A tyrosine on a target helix stands out at this site, ringed by side chains from both ends of an 83-residue minibinder's sequence. The protein that carries it is a WXG100 family type VII secretion target from an unclassified Micromonospora. All structures and outcomes here are computed rather than measured.

Target sequence: MAITDITPDDVEAAADNHDAAEQDLDKQRTGLDQTVNDLYAANSGVLMETLNKVQDEWSTDMIGILKLLDDCEQYLRDCKTELERLNQEQGESLS

Starting binder: SLPLKDVRNILVPVFKEVAKQFLLVVRQKAKKIKSKKKRKREVKRAERFVRKGLKGMKNLPFKSSKELVDYGPRLLKKMRKNL

Predicted structure:
């Protein structure tokens, strides 16, 4: 359909799709918070137990793993922020 | 060094979630691309990158867990550039 043939029904369908995308983004944002917390708690606990049983020469590798997990958590939080920003842009553009 | 299998069991699930969120962001940004051909191209590029990266994390015959730990930041750096 060419852009010059947009009807009122086409506008309503686009608005409905935008609302569905907003709900999906919000659902993914909420699920991301839960997933990040669960993954970090479980993995951090396992790593700390392992460190208690490992000799000093391995502690550098454990520090590297913990740093990488922390970087992943920060990336996931940055994704959440970006999705919130994108969701707001969609609402502002269509309202 | 920690056994490679144990480090994989920790890192692979985390990077699967990271990749999922990366693709969600890429797909949302792609909606702003007017060209359907370019939009599909950008999304497919990201999907291929993630598939190759995760396959490597799961399956590459790293000599030690340190090599896997060094591999992870390279993937993350590339995903962060598209954020």
């Amino acid at each position: 359909m060419a852009i010059t043939d947009i009807t009122p029904d086409d506008v309503e369908a686009a608005a409905d799709n935008h609302d569905a995308a907003e709900q999906d983004l919000d659902k993914q944002r909420t699920g991301l918070d839960q997933t990040v917390n669960d993954l970090y708690a479980a993995n951090s606990g396992v790593l700390m137990e392992t460190l208690n049983k490992v000799q000093d020469e391995w502690s550098t590798d454990m520090i590297g793993i913990l740093k990488l997990l922390d970087d992943c958590e920060q990336y996931l939080r940055d994704c959440k922020t970006e999705l919130e920003r994108l969701n707001q842009e969609q609402g502002e553009s269509l309202s | 060094s920690l056994p490679l299998k144990d480090v994989r069991n920790i890192l692979v699930p985390v990077f699967k979630e990271v990749a999922k969120q990366f693709l969600l962001v890429v797909r949302q940004k792609a909606k702003k691309i007017k060209s359907k051909k370019k939009r599909k191209r950008e999304v497919k590029r990201a999907e291929r990158f993630v598939r190759k990266g995760l396959k490597g994390m799961k399956n590459l015959p790293f000599k030690s867990s340190k090599e896997l730990v060094d591999y992870g930041p390279r993937l993350l750096k590339k995903m962060r550039k598209n954020l």

That tyrosine is the target's Y75. Each trial mutates the parent sequence, meaning the best binder so far, which is replaced only when a variant outranks it.

Problem: What does E17I/L76R do to the starting binder?

Solution: It ranks far lower, and the complex cannot be modelled reliably. Binder E17 had touched target T35 and L39, while binder L76 lay against target D71, C72 and Y75. Burying a charged arginine there may be costly, though neither mutation is tested alone.

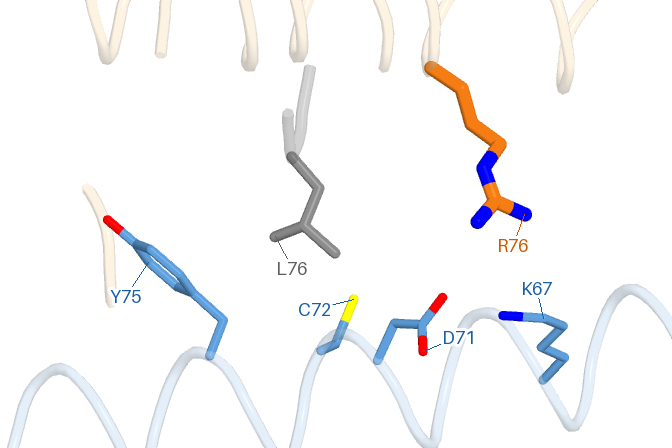
L76R near target D71, C72 and Y75, with the old side chain gray, the new one orange and target residues blue. In every panel, a dashed line is a polar contact in that particular model; the text counts only contacts that most of the models share.

Problem: How does S1E/F15W fare?

Solution: The predicted loss is large, leaving the binder's placement uncertain. Glutamate may repel target D61, to which S1 had hydrogen-bonded. Tryptophan may also overfill the space F15 occupied against target L68 and C72.

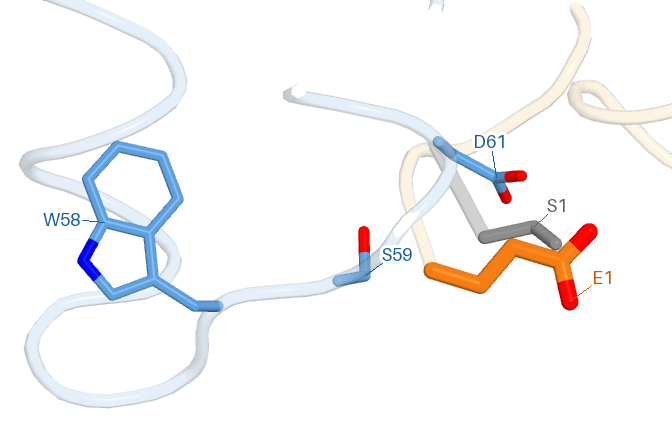
S1E beside target W58, S59 and D61.

Problem: What comes of E17N/K32F?

Solution: It scores about level with the parent sequence, which stays. F32 meets target L86, E89 and Q90, giving up both a salt bridge to E89 and an unfavorable approach to target R85. N17 loses contact with target T35 and L39. These effects may cancel.

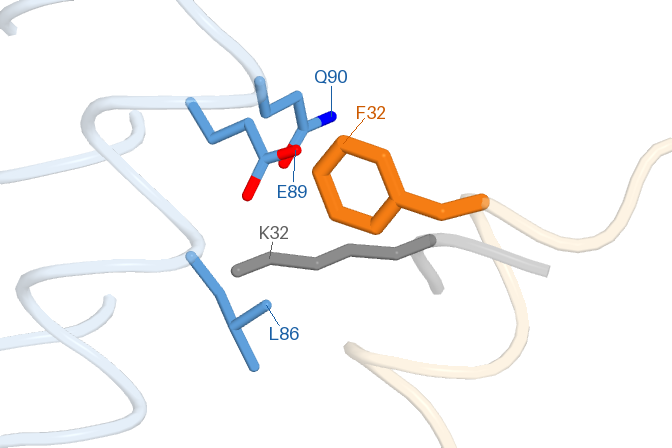
K32F with target L86, E89 and Q90.

Problem: Where does Q21A/S65A rank?

Solution: It ranks higher and becomes the parent sequence. In helix 1, Q21 had touched target L32, L76 and C79, while alanine keeps only C79. Binder position 65 grazes target D61 either way. Removing a polar group from nonpolar surroundings may help, but the credit cannot be divided.

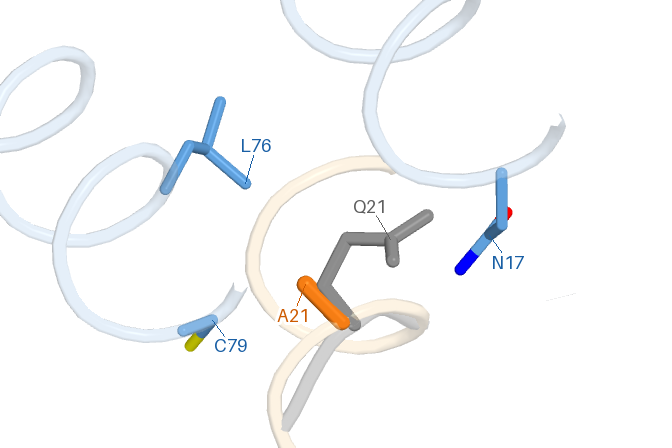
Q21A near target L76 and C79.

Problem: What is the effect of L2M/L24Q?

Solution: The variant is predicted to bind far more weakly, with no dependable model of the complex. L2 had rested against target W58, D61 and M62, and L24 against target L83. Disturbing either leucine could cost hydrophobic contact.

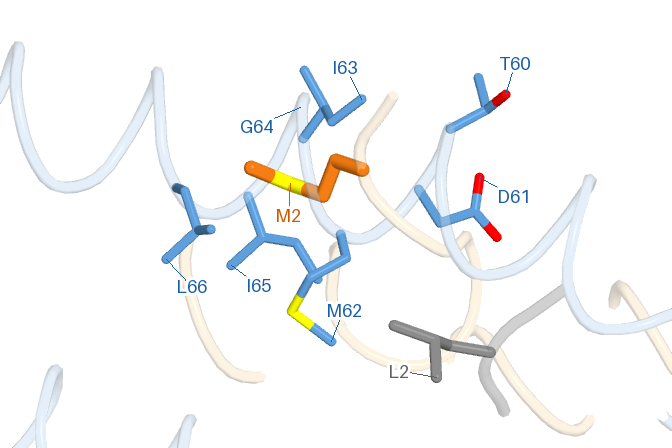
L2M near target D61, M62 and I65.

Problem: And L2M/E17Q?

Solution: This is a predicted gain, and both mutations are carried forward. M2 keeps the leucine's contacts, including a backbone hydrogen bond to target D61, and also reaches target I65. Q17 now meets target Q28. Either could contribute, and since methionine is tolerated here, L24Q probably caused the previous loss.

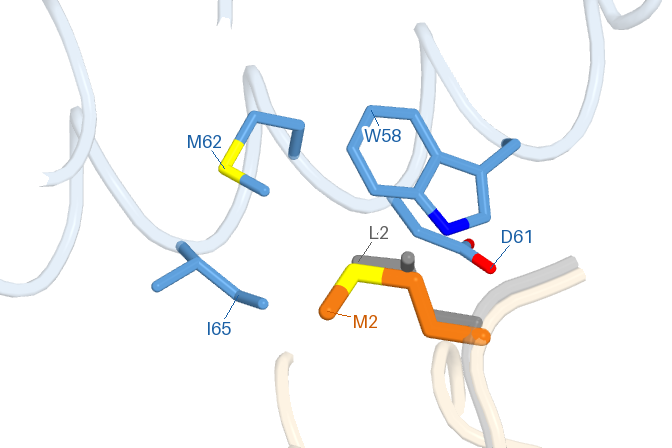
L2M with target W58, D61, M62 and I65.

Problem: How does S1N/M2I compare?

Solution: It scores below the parent sequence. Binder position 1 still only brushes the target, while I2 loses target I65. The shorter, branched isoleucine may lack the reach needed from this terminal loop.

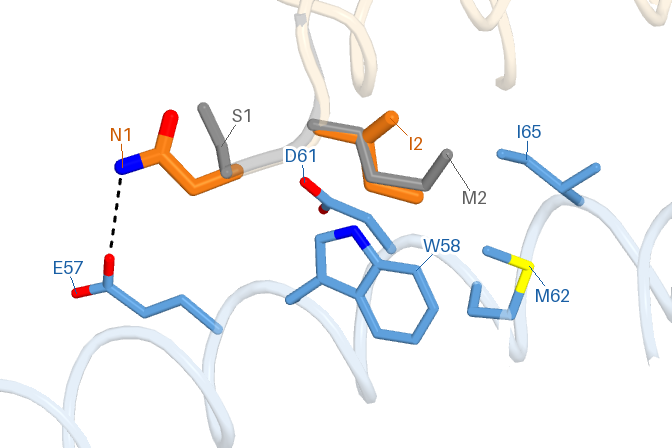
S1N and M2I near target W58, D61, M62 and I65.

Problem: What happens with Q28K/P73K/M79F?

Solution: The calculation favors it, making it the new parent sequence. K28 keeps target L83, L86 and a hydrogen bond to Q90, and adds one to N87. In helix 3, F79 retains its packing and backbone hydrogen bond with target Y75, while K73 largely leaves target L68. Binder A65 gains target D61, and binder V69 loses target G64. The added hydrogen bond and aromatic pairing are plausible causes, neither isolated.

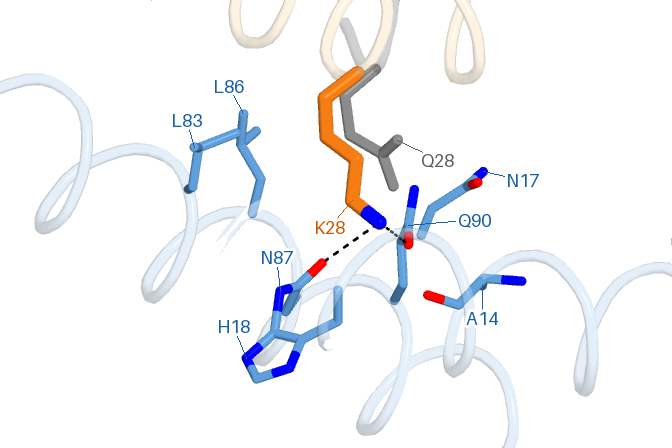
Q28K among target L83, L86, N87 and Q90.

Problem: How is I10V/L11T judged?

Solution: It is strongly disfavored, and no trustworthy binding arrangement emerges. I10 had covered target L39 and L69, and L11 target L68. Smaller side chains, one of them polar, probably cover these leucines poorly.

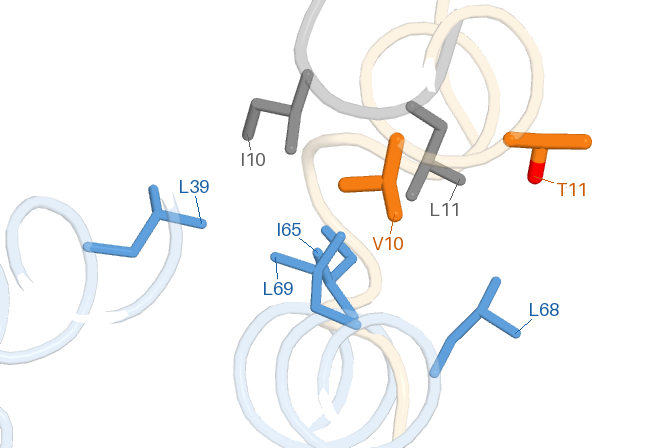
I10V and L11T near target L39, L68 and L69.

Problem: What does V14I/K29L/R80L bring?

Solution: It brings a large predicted loss. The leucines remove the salt bridges from K29 to target E82 and from R80 to target D78, plausibly leaving those acids uncompensated. I14 also trades target L32 for H18, and binder F22 loses target Y75.

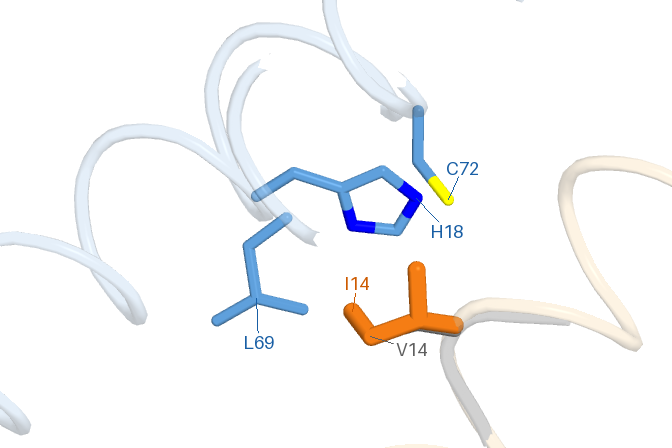
V14I with target H18, L69 and C72.

Problem: Where does V18Y/F79V land?

Solution: It scores far below the parent sequence. Y18 still meets target C72 and Y75, but V79 loses the backbone hydrogen bond to Y75. Despite new contacts elsewhere, binder F15 leaves target L68 and C72, and binder L76 leaves C72 too. The bulky new ring may push its neighbors off the target.

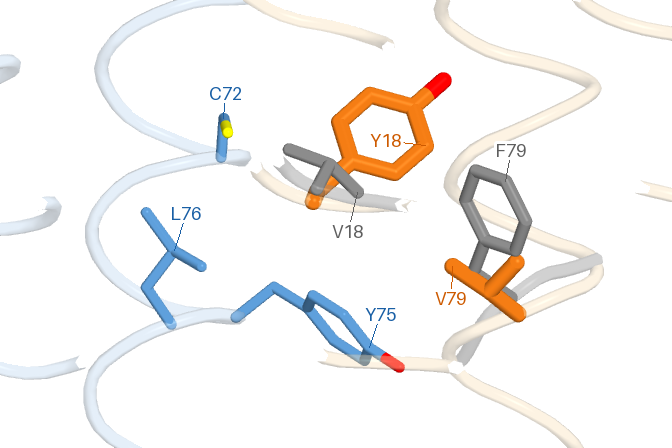
V18Y and F79V around target C72, Y75 and L76.

Problem: What about L11Y/F79W?

Solution: Predicted binding is much weaker. Y11 adds hydrogen bonds to the backbone of target I65 and L69, but W79 no longer lies against target Y75, keeping only its backbone hydrogen bond. Binder K28 loses its bond to target Q90, and A65 its contact with target D61. The larger rings may disturb the overall fit.

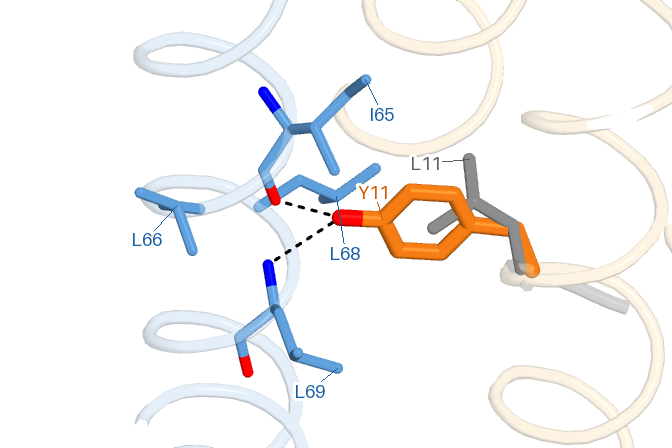
L11Y beside target I65, L68 and L69.

Problem: How does F15G/F22G/R80H score?

Solution: It ranks far lower, with the binding mode unresolved. Glycine removes the rings that covered target L68, C72 and Y75, and may destabilize helix 1. Histidine, shorter and mostly neutral, is unlikely to preserve R80's salt bridge with target D78.

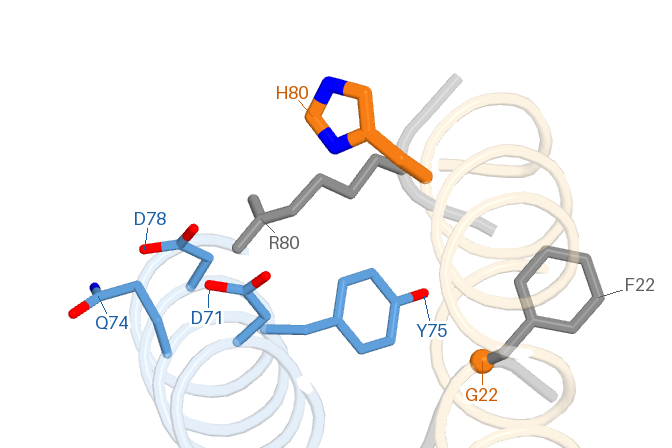
R80H and F22G near target Y75 and D78.

Problem: What follows from F22L/V25Y/V69L?

Solution: The calculation strongly disfavors it. The binder shifts: L22 only skims target Y75, position 25 moves from target C79 and L83 to E82 and L86, and K29 loses its salt bridge to E82. L69 adds target G64 and I65. Tyrosine may be too large for the valine's place, displacing the nearby lysine.

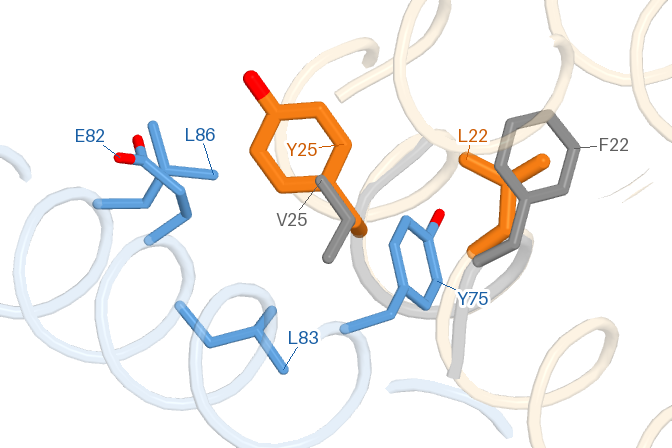
V25Y and F22L with target Y75, E82, L83 and L86.

Problem: How does L76I/L83Y do?

Solution: It is predicted to bind more weakly. I76 keeps the same partners, and binder R80 gains a salt bridge to target D71. At the binder's C terminus, however, Y83 loses target D78 and C79, suggesting that leucine fits there better.

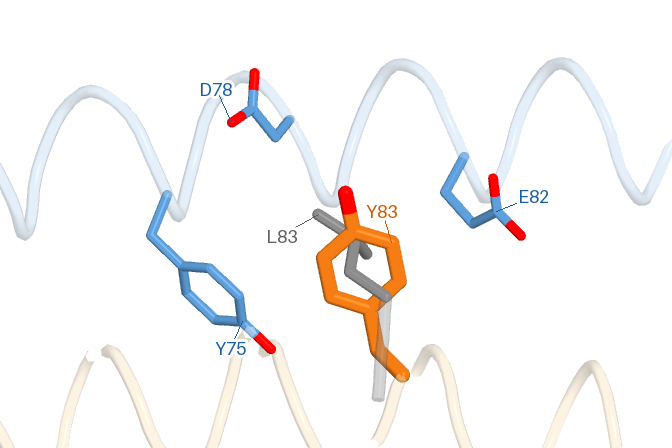
L83Y near target Y75, D78 and E82.

Problem: What results from Q17R/K29I?

Solution: It scores far lower, and the binder cannot be placed with confidence. Q17 had touched target Q28, and K29 had paired with target E82. Both trials that replace this lysine fare badly, suggesting that its charge matters, though each includes other mutations.

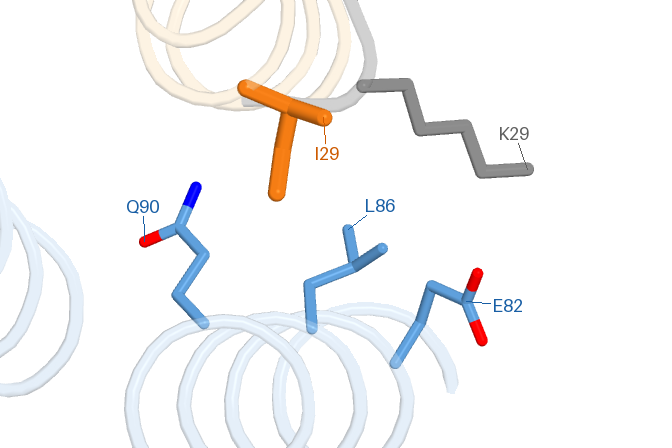
K29I near target E82, L86 and Q90.

Problem: Where does Q17E/K31Y stand?

Solution: Its rank is essentially unchanged, so the parent sequence is kept. E17 meets target Q28 as the similarly shaped glutamine did. Binder position 31, previously without a steady partner, just grazes target N17 and Q90. Binder K28 loses its hydrogen bond to Q90, which may therefore be dispensable.

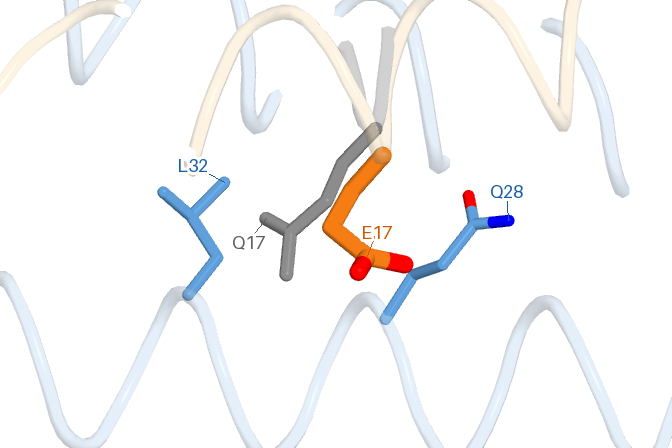
Q17E beside target Q28 and L32.

Problem: What does M2N/K20F/L76Y do?

Solution: The predicted loss is large. N2 lets go of the target patch from W58 to I65. F20 exchanges a salt bridge with target D24 for packing against M1, I6, D24 and Q28. Y76 adds target L68 and a hydrogen bond to the backbone of D71. These and other new contacts may not repay the lost loop anchor and charge pair.

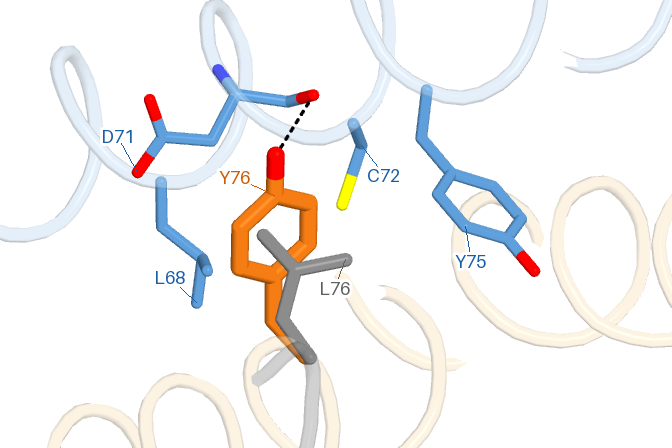
L76Y among target L68, D71, C72 and Y75.

The best design overall carries L2M/E17Q/Q21A/Q28K/S65A/P73K/M79F. It is predicted to bind far more tightly than the starting binder, and its interface is modelled with confidence.

Final binder: SMPLKDVRNILVPVFKQVAKAFLLVVRKKAKKIKSKKKRKREVKRAERFVRKGLKGMKNLPFKSAKELVDYGKRLLKKFRKNL

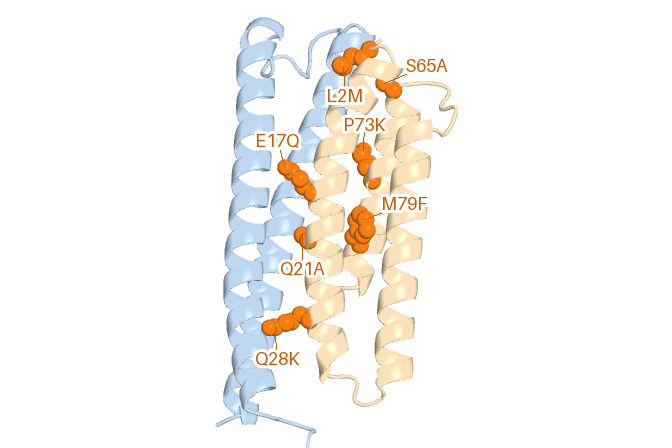
The final complex, with the target pale blue, the binder pale orange and side chains that differ from the start as orange spheres.

The predictions favor a closely fitted nonpolar face bordered by complementary charges, although each position's role is inferred from combined mutations. Binder I10, L11, V14 and F15 supply hydrophobic cover around target L68, L69 and C72. Target Y75 is best enclosed by phenylalanines at binder positions 22 and 79, leucines at 76 and 83, and a compact valine at 18. Small A21 and V25 suit the surface at target C79.

Toward the edges, the calculation favors a long nonpolar side chain at binder position 2, a hydrogen-bond donor such as lysine at 28, and positive charges at 20, 29 and 80 facing target D24, E82 and D78. It disfavors variants that remove those charges, make binder positions 2, 11 or 24 polar, or put larger rings at 11, 15, 18, 25 or 76, even where new contacts appear.